The target is a putative STAS domain-containing protein from Methylophilaceae; the sequence shown may be one domain of it.

Target sequence: MAQINKSDSRWDIDGDITIAQTQALLVEGNTMPMSGSLLIDFSKVSHVDTASISLMFEWLRQAQDKKCDLRFSNFPKNLLSLLALYGVTDLIPSN

Starting design, a nanobody: QVQLVESGGGLVQPGRSLRLSCAASGYISSMDGVAWYRQAPGKQRELVASIFPFGITGYADSVKGRFTISRDNGKNTVYLQMNSLKPEDTAVYYCNVPEGDYWGQGTQVTVSS

Co-folded model of the target and the binder:
Amino acid sequence: MAQINKSDSRWDIDGDITIAQTQALLVEGNTMPMSGSLLIDFSKVSHVDTASISLMFEWLRQAQDKKCDLRFSNFPKNLLSLLALYGVTDLIPSN
Amino acid sequence: QVQLVESGGGLVQPGRSLRLSCAASGYISSMDGVAWYRQAPGKQRELVASIFPFGITGYADSVKGRFTISRDNGKNTVYLQMNSLKPEDTAVYYCNVPEGDYWGQGTQVTVSS
Repeated sequence: MAQINKSDSRWDIDGDITIAQTQALLVEGNTMPMSGSLLIDFSKVSHVDTASISLMFEWLRQAQDKKCDLRFSNFPKNLLSLLALYGVTDLIPSN
Repeated sequence: QVQLVESGGGLVQPGRSLRLSCAASGYISSMDGVAWYRQAPGKQRELVASIFPFGITGYADSVKGRFTISRDNGKNTVYLQMNSLKPEDTAVYYCNVPEGDYWGQGTQVTVSS
């Protein structure tokens, strides 16, 4: 199970980001505005697979389209390892 | 286990196109990302393009707009369409499945007048 907890200029992702949850997270994210600056925090993310990379790139494309300054924060170690494995760490804006 | 075989490389003139294929001899899950890397003589191997679940793609800045990565899960094959080729695209191109660290042997692309 996964959900987005929205506050001012911030989304906190809680749960897993795997293929089973990615579509639901995308649908939930589509109900939320992207404008100005947005920080998406992963400190409560537990399990990930390669679909997490797809989710992050899709949210980056949406933010670019809406001229939102999107950054990600607090990657758990398993997500950092996955980004490094696919060689895309430098393509992901982070704090 | 997976074995990867690249094909489609060759010698072409600048401005022309090539399509590279990466055929896998084992199962590659639709959940696995697949990448193309290239290495020119005397240079480090560099990421060119990646494809991820749901058809989401990423590209190095040097190839954006000219190269397209795609995947046919039914044929267990990943492609790299390379348009508007330049001499600086000359390299050995490698297919890679990072999960399990699988690499092909590479296919040479030479862009020269």

Every structure and every effect on binding described here comes from computation, a scoring of the modelled interface, and none has been measured. Residues are numbered sequentially along each chain.

## Round 1: M31->I/P53->D/F54->L

For M31->I/P53->D/F54->L against the parent sequence, here the starting design, the predicted binding advantage goes to the parent, by a plain margin. M31 sits in the binder's CDR1, where its side chain packs on target I19 and its backbone hydrogen-bonds to target T50. P53 and F54 are in CDR2: P53 packs on T50 and hydrogen-bonds through its backbone to target S54, while F54 covers target I19 and T22. The model finds no reliable placement for the variant, so its new contacts are unknown. Aspartate puts a charge where a nonpolar ring had been, which may hurt, but three mutations came together and none can be blamed alone. The parent stays.

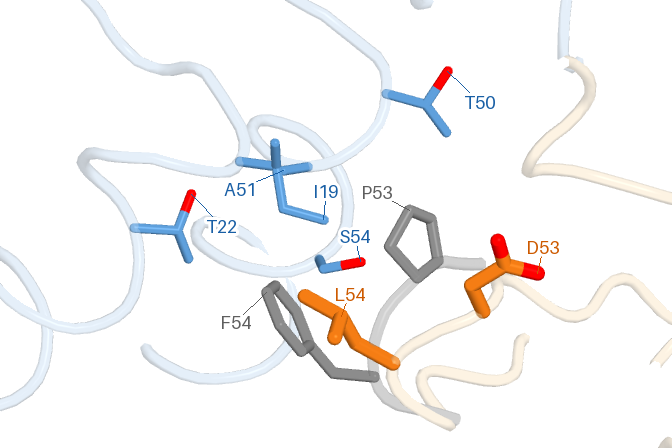
Close-up of F54->L and P53->D, with the variant laid onto the parent's pose: old side chains gray, new ones orange, and target residues I19, T22, T50, A51 and S54 blue. These views use one predicted model apiece and draw its polar contacts as dashes; the text goes by what most predictions agree on, which may be fewer bonds.

## Round 2: P53->T

With P53->T, predicted binding to the target moves downward, and by a lot. This mutation tests position 53 alone. In the parent sequence, P53 in CDR2 rests against target T50 and its backbone bonds to S54. With threonine, the modelled complex no longer settles into a dependable arrangement. Threonine is also small, so size alone seems a poor explanation; losing proline's rigid ring may matter more. P53 is kept.

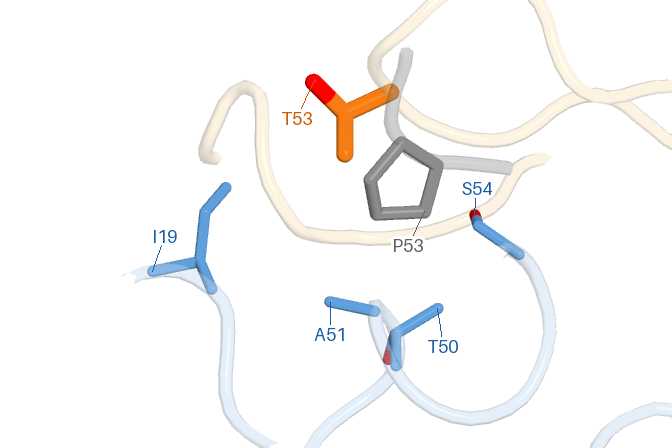
Close-up of P53->T, the variant laid onto the parent's pose, with target residues I19, T50, A51 and S54.

## Round 3: G33->D

With G33->D, the overall complex is predicted to be far more loosely bound. G33, in CDR1, has no side chain; what it gives the interface is a backbone hydrogen bond to target Y86. The prediction offers no trustworthy position for D33, so whether that bond survives can't be said. A likely reason is that aspartate adds both bulk and charge at a spot that had neither. The parent sequence remains unchanged.

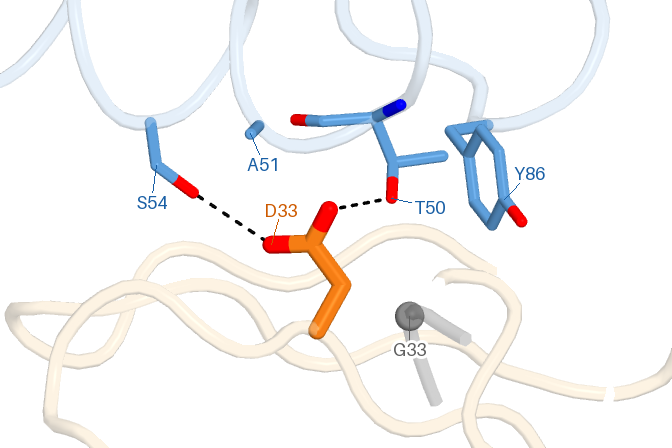
Close-up of G33->D, with target residues T50, A51, S54 and Y86.

## Round 4: F52->N

F52->N is predicted to be much worse than the parent sequence. F52, in CDR2, has the broadest nonpolar contact of the starting design, lying against target I53, F57, Y86 and V88. Asparagine leaves the model without a clear binding mode. The inference is simple: a small, polar side chain can't replace a large aromatic one among these mostly nonpolar neighbors. F52 stays.

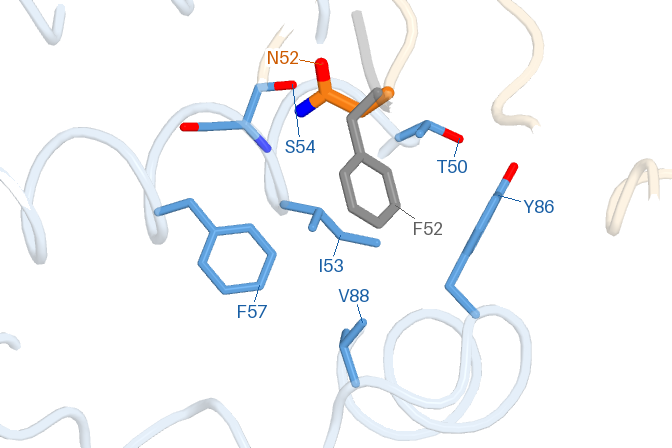
Close-up of F52->N, the variant laid onto the parent's pose, with target residues T50, I53, S54, F57, Y86 and V88.

## Round 5: P98->Y

Against the parent sequence, the P98->Y variant loses heavily on predicted affinity. P98 belongs to CDR3 and packs on target L85 and Y86. Tyrosine is aromatic and might look like a good partner for Y86, yet the computed complex becomes too uncertain to read. Tyrosine is much bulkier than proline, so there may not be room for it here. P98 is retained.

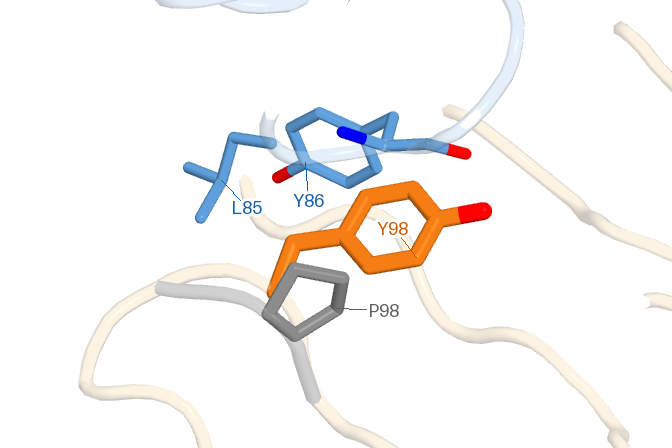
Close-up of P98->Y, the variant laid onto the parent's pose, with target residues L85 and Y86.

## Round 6: P53->R

Between P53->R and the parent sequence, the predicted binding advantage lies strongly with the parent. The position is the CDR2 proline again, with its packing on target T50 and its backbone bond to S54. Arginine is long and positively charged, and the model can't place the variant with any certainty. As with threonine, the rigid ring is gone; here size and charge are added as well. The parent carries on.

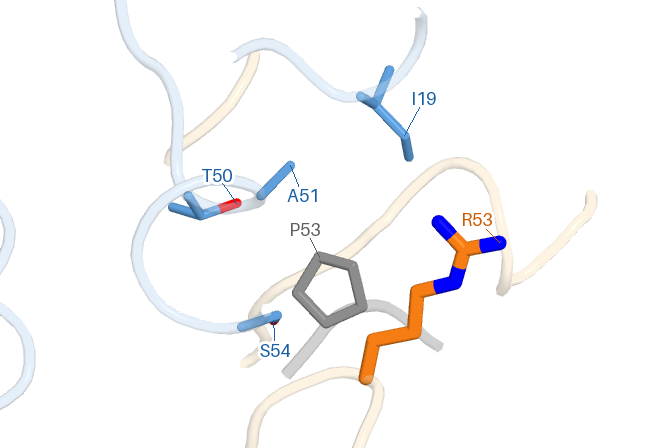
Close-up of P53->R, with target residues I19, T50, A51 and S54.

## Round 7: D32->H/G33->R/F52->I

For D32->H/G33->R/F52->I, the predicted direction of binding is sharply downward. In the parent sequence, D32 in CDR1 makes only slight contact with target Y86, its neighbor G33 hydrogen-bonds to Y86 through its backbone, and F52 packs on I53, F57, Y86 and V88. None of the three replacements has a reliable modelled contact. Arginine's bulk and charge at 33 could be costly, and isoleucine gives up the aromatic ring at 52, but the trial can't separate these effects. All three mutations are dropped.

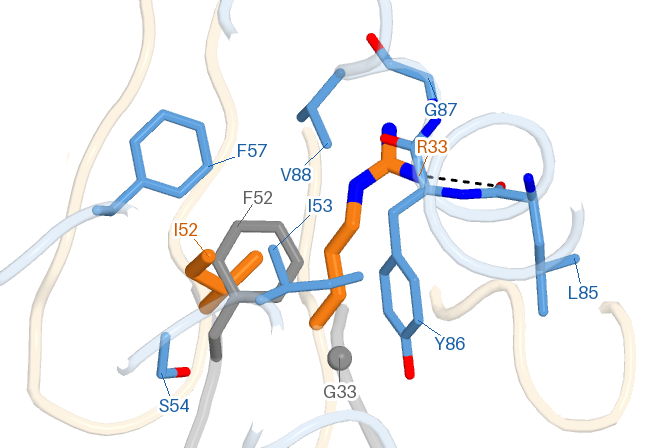
Close-up of F52->I and G33->R, with target residues I53, S54, F57, L85, Y86, G87 and V88.

## Round 8: G58->A

With G58->A, the overall complex is predicted to be far more tightly bound. G58, at the end of the CDR2 region, has no steady contact with the target. Alanine in its place packs on target F57. The change is a single methyl group, and a plausible reading is that this small nonpolar addition suits the aromatic side chain it meets. A58 is carried forward in the new parent sequence.

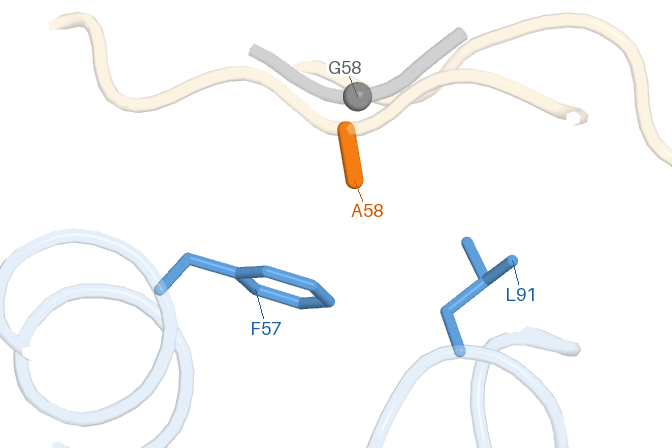
Close-up of G58->A, with target residues F57 and L91.

## Round 9: M31->V/G33->A/I56->V

M31->V/G33->A/I56->V is predicted to be far worse than the new parent sequence. There, M31 packs on target I19 and D49, G33 keeps its backbone bond to Y86, and I56 in CDR2 packs on S54 and F57. The variant yields no binding arrangement worth trusting. All three replacements are nonpolar, so polarity isn't an obvious cause; valine is smaller than either residue it replaces, which may cost packing. Which mutation matters most is unknown, and the parent stays.

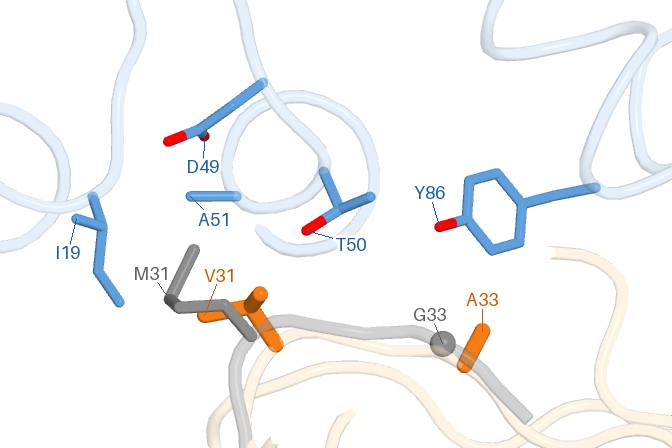
Close-up of M31->V and G33->A, with target residues I19, D49, T50, A51 and Y86.

## Round 10: D32->Q/F52->Y/F54->L

Against the parent sequence, the D32->Q/F52->Y/F54->L variant wins on predicted affinity, by a plain margin. Q32 still makes only slight contact with target Y86. Y52 keeps the packing on I53, F57 and Y86 and adds S54. L54 keeps I19 but exchanges T22 for Q23. Elsewhere in the binder, P53 now also packs on A51, and E99 in CDR3 hydrogen-bonds to T50 and Y86. Tyrosine preserves the aromatic ring at 52, which may help explain why this change is tolerated, but the gain belongs to the set. All three mutations join the parent.

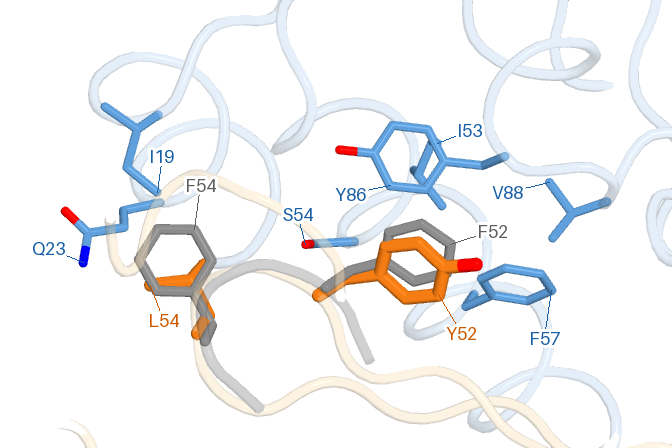
Close-up of F52->Y and F54->L, with target residues I19, Q23, I53, S54, F57, Y86 and V88.

## Round 11: Y52->F

Y52->F against the parent sequence is a predicted tie. This mutation undoes one part of the previous round, and F52 packs on the same target residues as Y52: I53, S54, F57 and Y86. Tyrosine's hydroxyl therefore seems to add little, and the aromatic ring appears to be what counts. By inference, the previous gain owes more to D32->Q, F54->L or the two together. With no improvement, Y52 stays in the parent.

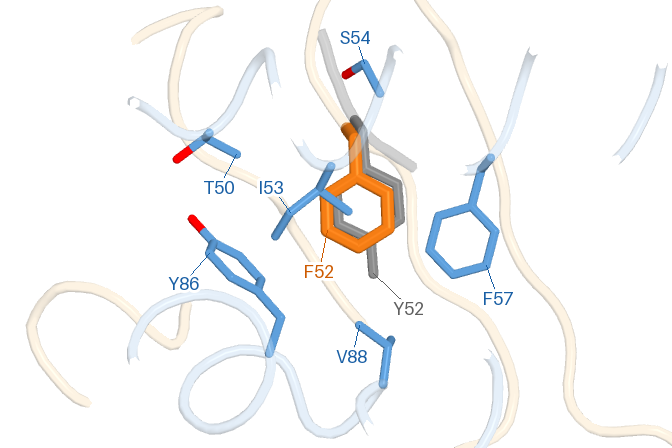
Close-up of Y52->F, with target residues T50, I53, S54, F57, Y86 and V88.

## Round 12: Y52->H

With Y52->H, predicted binding goes downward, plainly but not drastically. This time the model does give a readable complex, with the binder shifted on the target. The H52 side chain hydrogen-bonds to the backbone of target T50 and still packs on I53, S54 and Y86, but contact with F57 is gone. The shift brings binder L47 and S50 onto target L85, while the backbone bonds of M31 to T50 and G33 to Y86 are lost, as is P53's packing on A51. Histidine's ring is smaller and more polar, perhaps a weaker fit for this nonpolar patch. Y52 is kept.

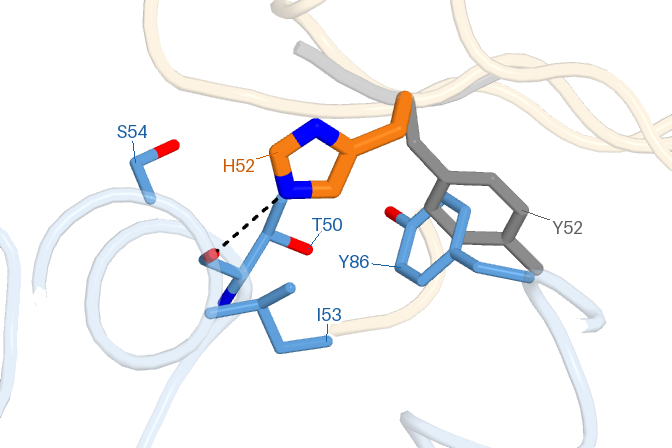
Close-up of Y52->H, the old binder laid onto the new pose, with target residues T50, I53, S54 and Y86.

## Round 13: I56->K

With I56->K, the overall complex is predicted to be much more loosely bound. I56 packs on target S54, F57 and E58. Lysine might be expected to pair with the negative charge of E58, but the model shows no dependable pose in which it does. Placing a charged chain where a nonpolar one met F57 is the likelier problem. I56 remains.

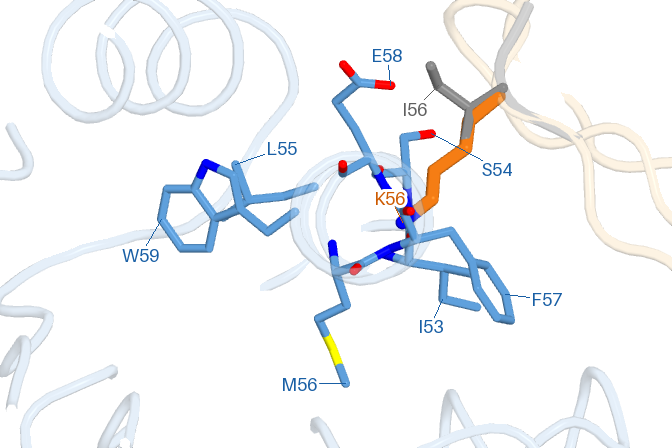
Close-up of I56->K, the variant laid onto the parent's pose, with target residues I53, S54, L55, M56, F57, E58 and W59.

## Round 14: I56->L/P98->L/E99->Y

I56->L/P98->L/E99->Y is predicted to be far worse than the parent sequence. The parent has I56 on target S54, F57 and E58, P98 on L85 and Y86, and E99 both hydrogen-bonded to T50 and Y86 and packed on Y86. What replaces these contacts is unclear, because the variant's modelled position is unreliable. Tyrosine lacks glutamate's negative charge, which may weaken the polar contacts at 99, but the three effects can't be told apart. The parent stands.

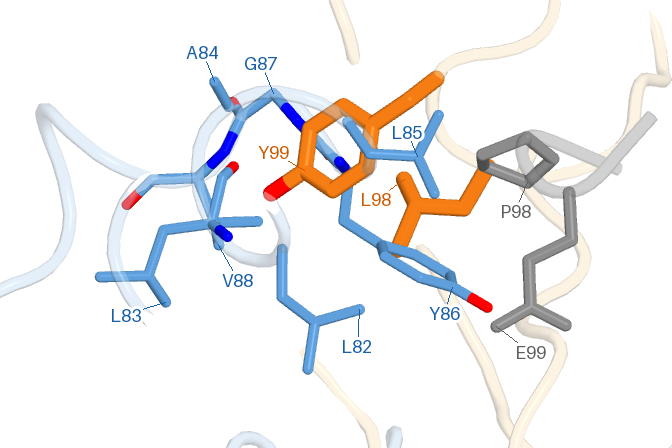
Close-up of E99->Y and P98->L, the variant laid onto the parent's pose, with target residues L82, L83, A84, L85, Y86, G87 and V88.

## Round 15: P53->L

Against the parent sequence, the P53->L variant loses badly on predicted affinity. P53 now packs on target T50 and A51, with its backbone bond to S54 intact. Leucine is nonpolar too, yet the model can't fix a pose for it. Nonpolar character alone is evidently not enough in the prediction, which again points toward proline's compact, rigid ring. P53 is kept.

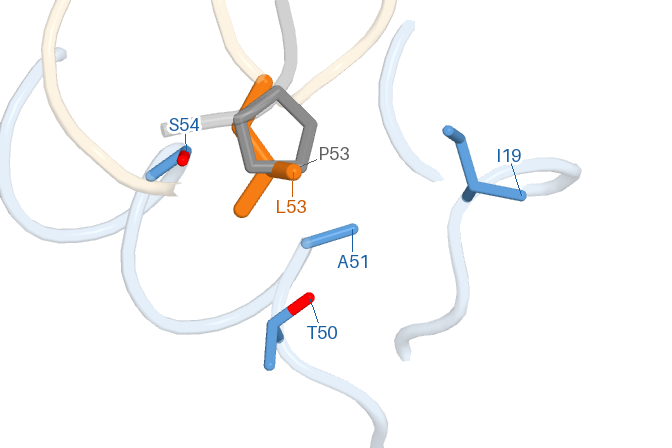
Close-up of P53->L, with target residues I19, T50, A51 and S54.

## Round 16: G100->K

For G100->K against the parent sequence, the predicted binding advantage goes to the variant, by a plain margin. Neither G100, in CDR3, nor K100 has a steady contact with the target. The differences lie elsewhere: the side chain of binder Y37 hydrogen-bonds to the backbone of target Y86, L47 packs on V88, and E99 packs on L82, while M31 loses its backbone bond to T50 and P53 its contact with A51. How lysine brings this about isn't explained by the contacts. K100 enters the parent sequence.

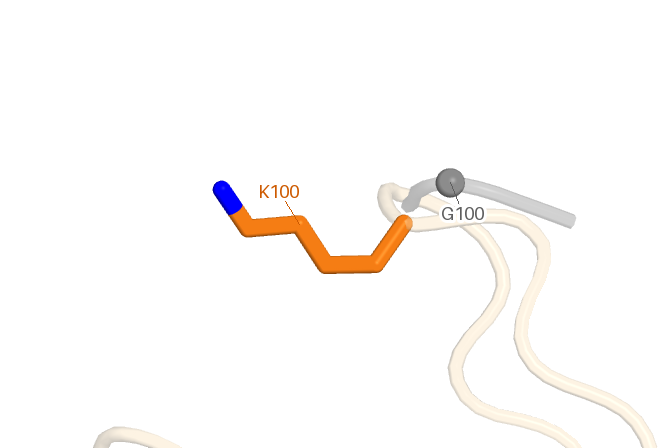
Close-up of G100->K, where no target residue is close enough to be drawn.

## Round 17: G33->R

With G33->R, predicted binding to the target heads steeply downward. Arginine at 33 appeared earlier alongside two other mutations; here it is tested alone. G33 still offers its backbone bond to target Y86, and the variant again has no pose that can be relied on. The large charged side chain is the probable burden, in line with the aspartate result. G33 stays.

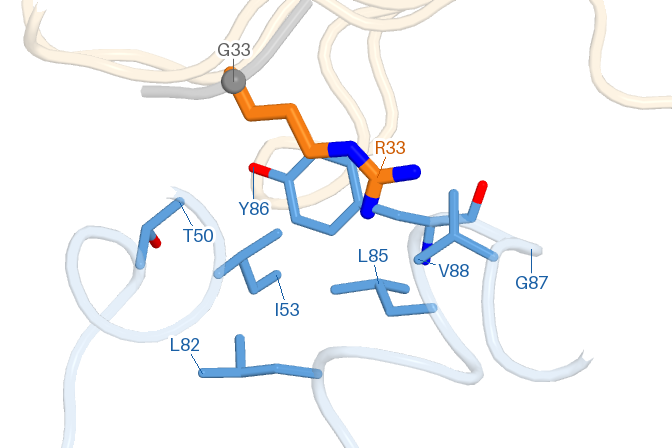
Close-up of G33->R, the variant laid onto the parent's pose, with target residues T50, I53, L82, L85, Y86, G87 and V88.

## Round 18: Y52->S

With Y52->S, the overall complex is predicted to be far more loosely bound. Y52 packs on target I53, S54, F57 and Y86; serine is tiny and polar, and the modelled interface loses its definition. As with asparagine, the missing aromatic ring is the likely reason. Y52 is retained.

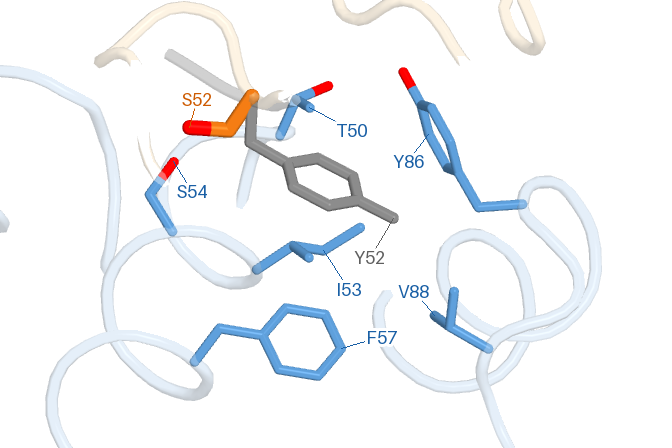
Close-up of Y52->S, the variant laid onto the parent's pose, with target residues T50, I53, S54, F57, Y86 and V88.

## The final design

The best design overall is the parent sequence as it stood after G100->K. It differs from the start by D32->Q, F52->Y, F54->L, G58->A and G100->K, and is predicted to bind far better.

Final design: QVQLVESGGGLVQPGRSLRLSCAASGYISSMQGVAWYRQAPGKQRELVASIYPLGITAYADSVKGRFTISRDNGKNTVYLQMNSLKPEDTAVYYCNVPEKDYWGQGTQVTVSS

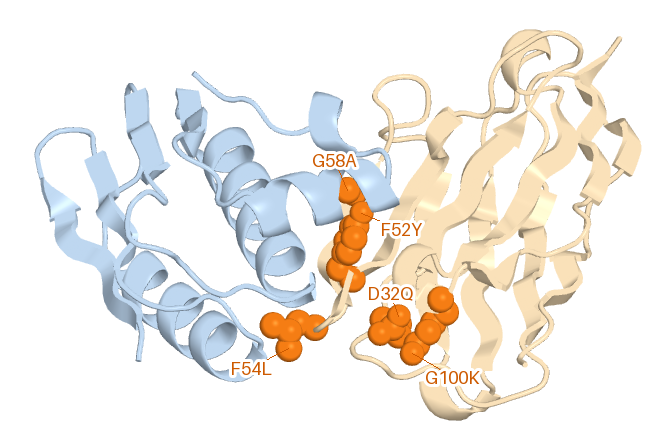
The whole final complex, with the target pale blue, the binder pale orange and the side chains that differ from the start as orange spheres.

## What this target wants from a binder

The predictions favor a largely nonpolar CDR2 surface against the target's helices. Position 52 is the clearest case: it wants a large aromatic side chain, tyrosine or phenylalanine equally, to lie on I53, F57 and Y86. Histidine is a plain step down, and small polar residues are far worse. Position 53 wants proline, since none of the aspartate, threonine, arginine or leucine variants held up, though aspartate was tried only in company. Position 58 gains from alanine's small nonpolar contact with F57.

Position 33 favors glycine. Aspartate and arginine each fail alone, so charged bulk is best avoided there; alanine was never tested by itself. Position 56 suits isoleucine and not lysine, while valine and leucine remain unresolved. Position 98 favors proline over tyrosine.

Some lessons are looser. M31 and E99 make useful modelled contacts, but their replacements were tried only in groups. Leucine at 54 appears in both a losing and a winning set, so it is compatible with good predicted binding but not proven to be its cause. Lysine at 100 helps without touching the target, a reminder that contacts alone don't account for every prediction.